# An antibody Fv against HoxQ

The target is hydrogenase maturation factor HoxQ from Rhodovulum sp. P5.

Target sequence: MVLSLLAELARHLDHLALTGEPAAIDLRSLPITPQGRERLEATLGRGEVTATIQSGGRSEVAETAYPGLWWVRHLGAGDRLLTERLEIATVPEALAAAPADIAAASARLAATLNALSEGEETHVTS

Starting Fv, numbered sequentially along each chain: VH: EVQLVQSGAEVKKPGASVKVSCKASGFFFTSGYTHWVRQRPGQGLEWIGWIDSSDGETMFDPKFQGKARITVDASISTAYLELSRLRSDDTAVYYCSRGLLAYWGQGTLVTVSS VL: AVVMTQTPLSLPVTLGQPASISCKSSQSLEEGDDPAILNWFQQRPGQSPKRLIYLVSNRSSGVPDRFSGSGSGTDFTLKISRVEAEDLGVYYCWQGLNDQGTFGQGTKLEIK

All structures and binding outcomes here are computed predictions, not assay measurements.

## The heavy-chain loops and the light-chain edge

The first variant is H:F28I/L:N98D/L:Q100I (H: and L: mark the binder's heavy and light chains; unprefixed residues are the target's). H:F28 lies against E60, A62, W71 and R73, L:N98 grazes Q35, and L:Q100 has no steady partner. Predicted affinity is compromised. No reliable pose emerges; isoleucine may cover that broad patch poorly, but the edits cannot be separated.

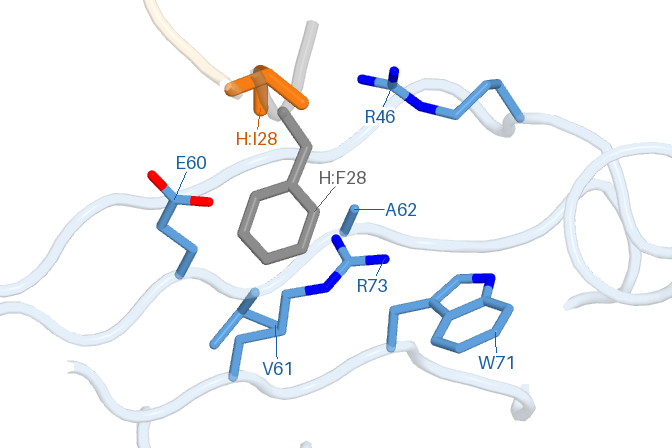
H:F28I near E60, A62, W71 and R73, with the old side chain gray, the new orange and target residues blue. Only one of the repeated predictions is pictured each time, with dashes for its possible hydrogen bonds; the discussion ignores those that don't recur across predictions.

In H:S31T/H:S54I/L:D99S, the old residues respectively touch R73, skim the surface around L81, and touch Q35. I'd call this neutral for predicted binding, so the parent stays. H:T31 hydrogen-bonds to R73, H:I54 meets L81 and L:S99 keeps Q35, apparently without net benefit.

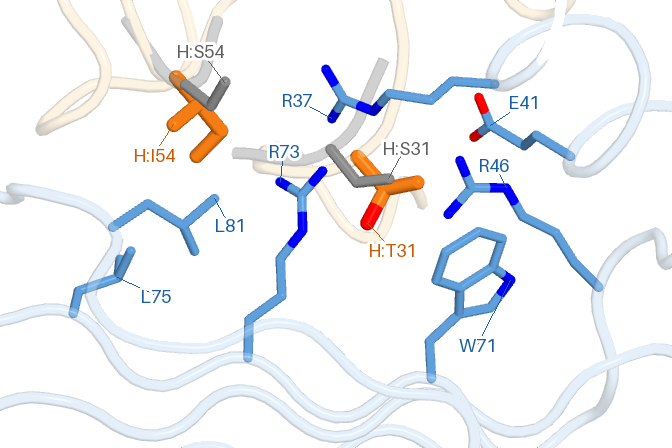
H:S31T and H:S54I near R37, R73 and L81.

Next is H:T30H/L:E31Q/L:D34Y. H:T30 hydrogen-bonds to E60 and R73; both light-chain acids form salt bridges with R39, and L:D34 also binds the backbone of M1, V2 and L3. Modelled binding is far weaker than the parent's. The pose is uncertain, but stripping R39 of its charge partners is a plausible cause.

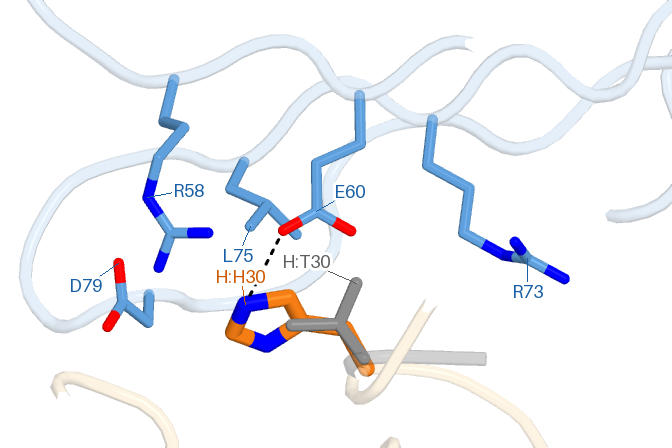
H:T30H near E60, R73 and L75.

H:F28W/H:T30D/H:L100R changes both residues beside E60, plus the leucine that rests on E38 and A42 and bonds to E38 through its backbone. This variant looks a much weaker binder. With no dependable pose, I can only suspect crowding by tryptophan or repulsion between aspartate and E60.

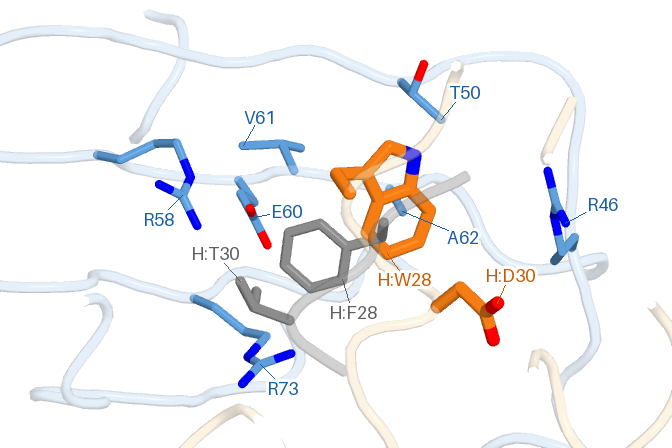
H:F28W and H:T30D near R46, E60 and R73.

H:G32N/H:Y33R/H:L100G replaces that leucine, a glycine grazing E41 and R73, and a tyrosine that touches P34 and E38 and bonds to the backbone of P34 and Q35. Predicted binding worsens sharply. The model finds no trustworthy placement, perhaps because the target's helix loses both its aromatic and aliphatic cover.

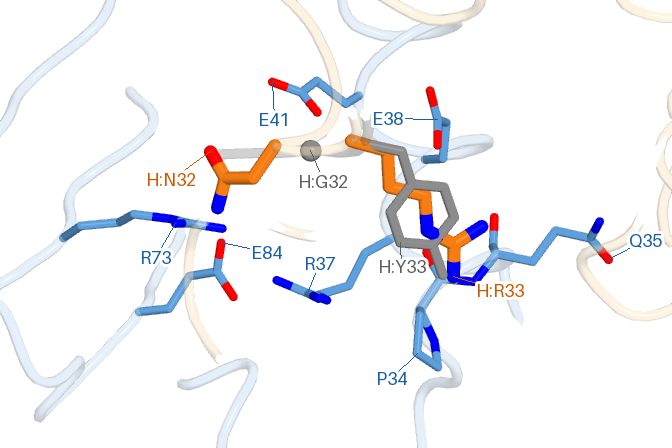
H:Y33R and H:G32N, laid onto the parent's pose, near P34, R37 and E38.

## Around R37, E38 and Q35

H:S54D alters a serine only loosely touching R37, R73, D79 and L81. Computed affinity is conserved. Aspartate gains a salt bridge to R37 and contact with L81, but the H:T30–R73 and H:Y33–P34 hydrogen bonds disappear, possibly cancelling the gain.

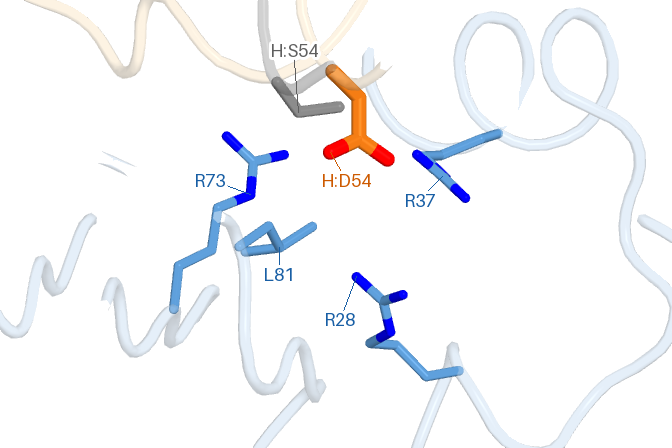
H:S54D near R37, R73 and L81.

H:G99S adds a side chain where glycine just brushes E38. I'd call it neutral in the prediction. Serine only skims E38 and E41, while H:F27 gains T50 and E60 and H:F28 releases E60, seemingly an even exchange.

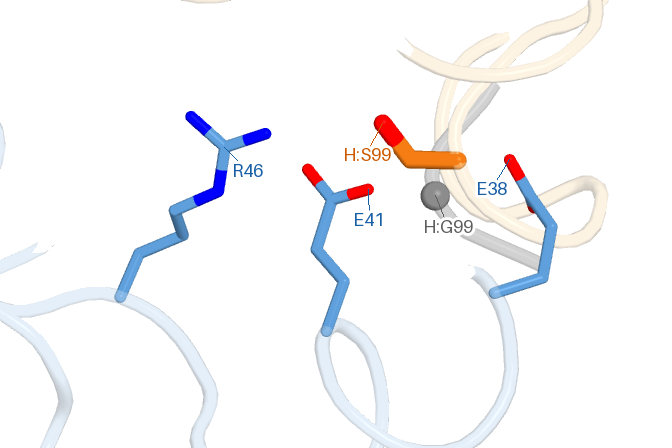
H:G99S near E38, E41 and R46.

L:L97F enlarges a residue at the fringe of Q35. Modelled binding is about the same as the parent's. The ring reaches Q35 no better, so its extra surface probably goes unused.

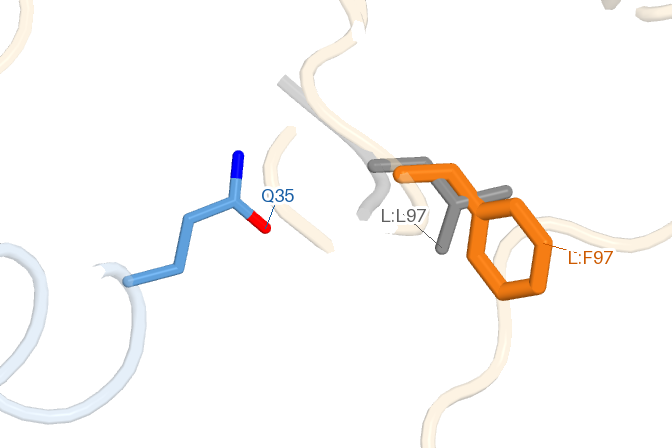
L:L97F beside Q35.

H:T30P/H:G99S/L:G96Y combines the serine edit with changes to the threonine bonded to E60 and R73 and a glycine whose backbone bonds to Q35. This variant is predicted to bind far more strongly and becomes the parent. H:P30 moves against L75, while L:Y96 covers Q35 and hydrogen-bonds to E38. H:W50 and L:D99 gain P34, and H:F28 leaves A62 and W71. Since H:G99S alone changed little, I suspect the proline's nonpolar contact, the tyrosine's fuller fit against the helix, or the combination.

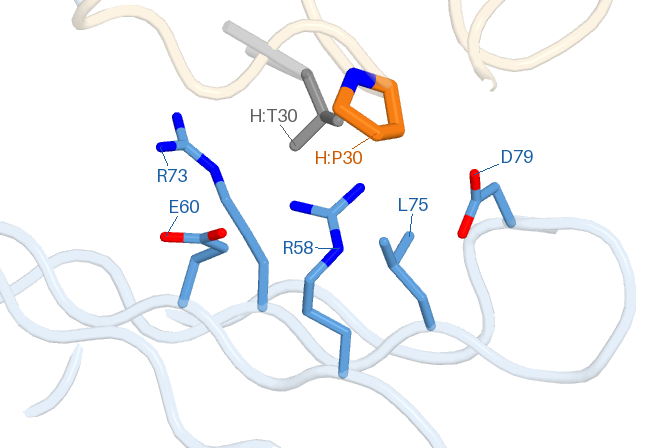
H:T30P near E60, R73 and L75.

## The strand face and R39

H:F28S/H:L100R/L:Y54F changes the ring now touching E60, R73, L75 and L81, the leucine on E38, and a framework tyrosine on A42. Predicted binding worsens greatly, and no convincing pose remains. Arginine might seem a natural partner for E38, yet both variants carrying it fare badly; both also alter H:F28, so blame stays unassigned.

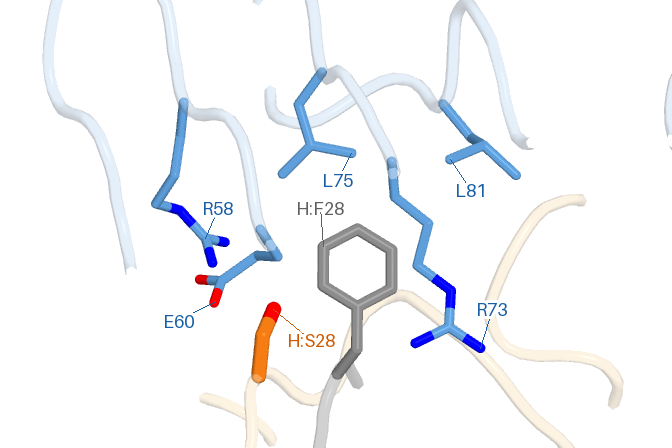
H:F28S, laid onto the parent's pose, near E60, R73, L75 and L81.

H:P30A/L:E31D/L:Y96L edits the proline on L75, the glutamate bonded to Q35 and R39, and the tyrosine spanning Q35 and E38. Predicted affinity is conserved, and the parent stays. L:D31 keeps the R39 salt bridge and L:L96 bonds to Q35 through its backbone, but H:A30 scarcely reaches L75, and E38 loses its hydrogen bonds from L:Y96, H:H35 and H:L100. The contacts do not explain this tolerance, which suggests neither proline nor tyrosine is indispensable.

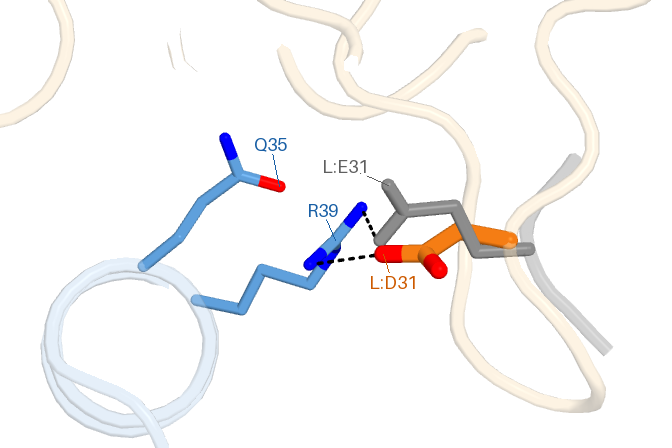
L:E31D near Q35 and R39.

H:F28S/H:S31R/L:E31K removes the same ring, a serine now hydrogen-bonded to R37 and E84, and the glutamate paired with R39. I'd call it a heavy loser for predicted binding. H:S28 bonds to R46, and H:R31 reaches L81 and the D79 backbone, but L:K31 loses the salt bridge and L:D34 releases V2. Charge reversal beside R39 and loss of the aromatic surface are both plausible costs.

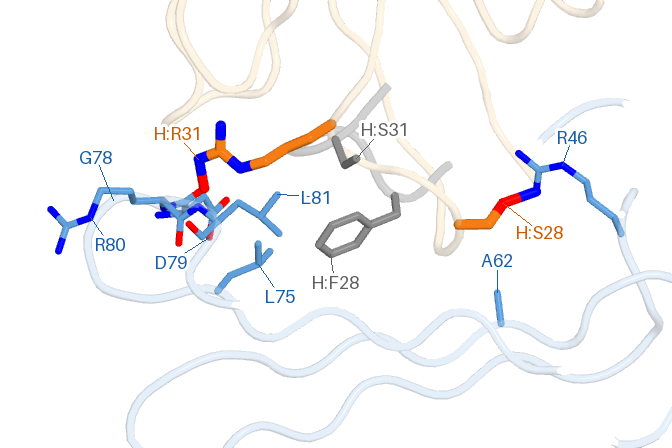
H:S31R and H:F28S near R46, D79 and L81.

## R46 and the heavy-chain rim

H:G26D replaces a glycine whose backbone hydrogen-bonds to R46. Modelled binding is stronger, and this variant becomes the parent. Aspartate forms a salt bridge with R46, while H:F27 settles against T50, E60 and V61 and H:F28 leaves E60. The benefit belongs to this edit, probably through charge pairing and the reseated ring.

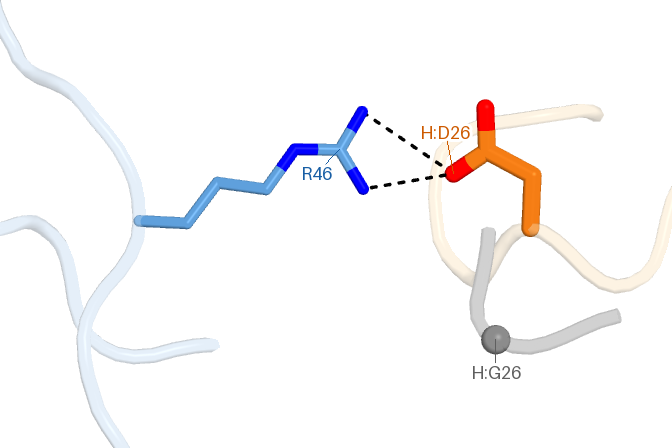
H:G26D beside R46.

In H:S53E/H:S54D/L:Q100M, only H:S54 starts with a steady contact, to L81. The variant appears a weaker binder in the model. H:D54 still touches L81, the other two remain unengaged, and H:S99 gains a hydrogen bond to E41. The contacts offer no clear cause, though neither new acid finds a charge partner.

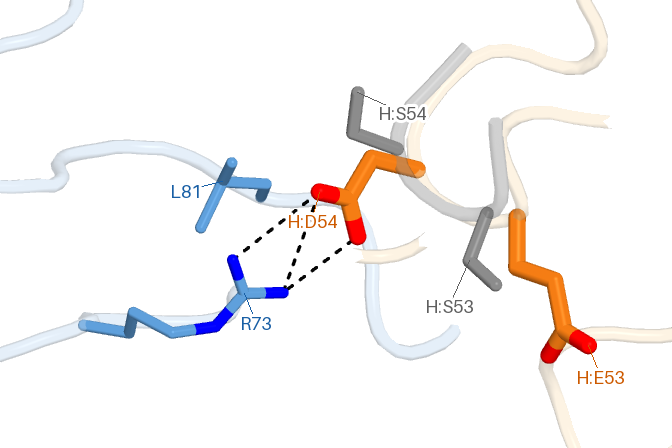
H:S54D and H:S53E near R73 and L81.

H:L101G removes a side chain with no persistent target contact. Predicted binding holds, and the parent is kept. Glycine is equally unengaged and H:F27 loses T50, so the leucine seems to contribute little.

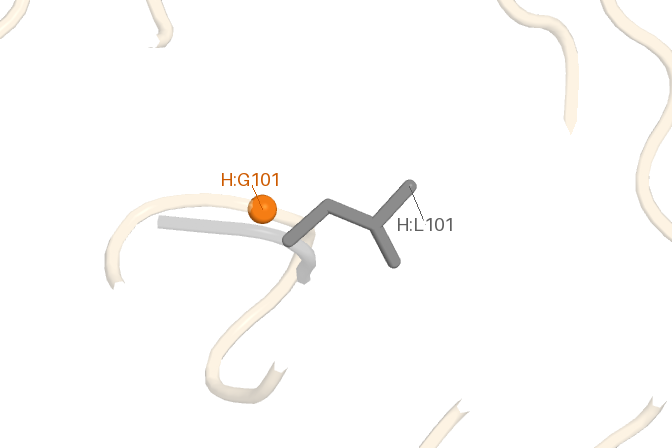
H:L101G, with no target residue close enough to draw.

H:F27Y adds a hydroxyl to the ring lying across T50, E60, V61, A62 and R73, whose backbone also bonds to R73. Computed affinity is compromised. Tyrosine gives up that patch and merely brushes T52, suggesting the site has no room or partner for the hydroxyl.

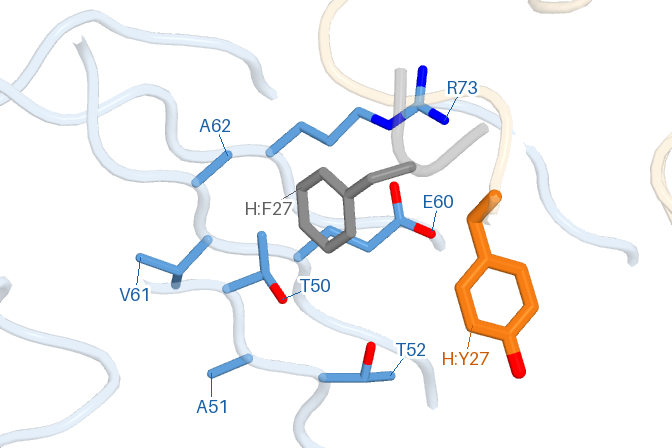
H:F27Y near T50, T52, E60, V61, A62 and R73.

H:S54D returns alone, replacing a serine that now rests on L81. I'd call it a loser for predicted binding. Aspartate keeps L81 but makes no R37 salt bridge, and H:F27 loses E60, V61 and A62. In both parents this edit costs contacts elsewhere; the salt bridge may have compensated only in the earlier one.

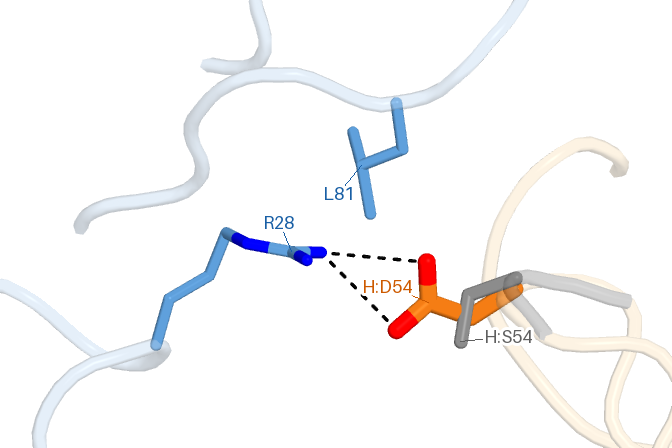
H:S54D near R28 and L81.

## What HoxQ wants from a binder

The best design carries H:G26D/H:T30P/H:G99S/L:G96Y. It is predicted to bind far better than the start, with a moderately confident interface.

Final sequence: VH: EVQLVQSGAEVKKPGASVKVSCKASDFFFPSGYTHWVRQRPGQGLEWIGWIDSSDGETMFDPKFQGKARITVDASISTAYLELSRLRSDDTAVYYCSRSLLAYWGQGTLVTVSS VL: AVVMTQTPLSLPVTLGQPASISCKSSQSLEEGDDPAILNWFQQRPGQSPKRLIYLVSNRSSGVPDRFSGSGSGTDFTLKISRVEAEDLGVYYCWQYLNDQGTFGQGTKLEIK

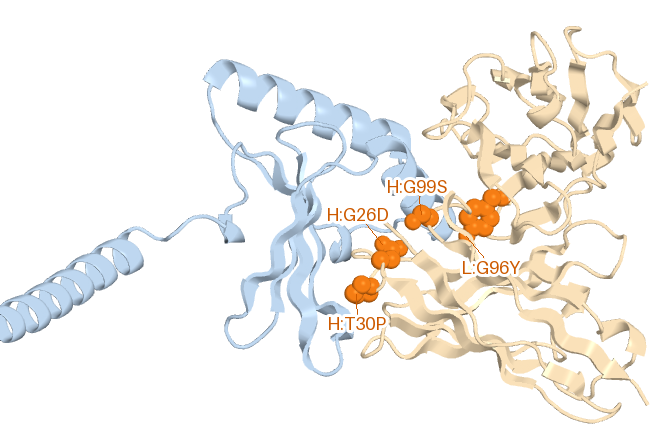
The final complex, with the target pale blue, the binder pale orange and changed side chains as orange spheres.

The predictions favor acids facing the target's arginines: H:D26 at R46, and L:D34 at R39, with glutamate or aspartate nearby at L:31. On the strand face they favor phenylalanine over tyrosine at H:27. They also favor keeping H:F28, which finishes against E41, R46 and W71, although it was only ever changed alongside other residues.

The helix from P34 to R39 is covered by H:Y33, H:L100 and L:Y96, with H:H35 hydrogen-bonding to E38. Leucine at L:96 and alanine at H:30 are tolerated when introduced together with L:E31D.

The predictions argue against removing or reversing the negative charge near R39, and against adding it at H:54. Arginine at H:100 remains suspect, and extra bulk at L:97 brings no expected benefit.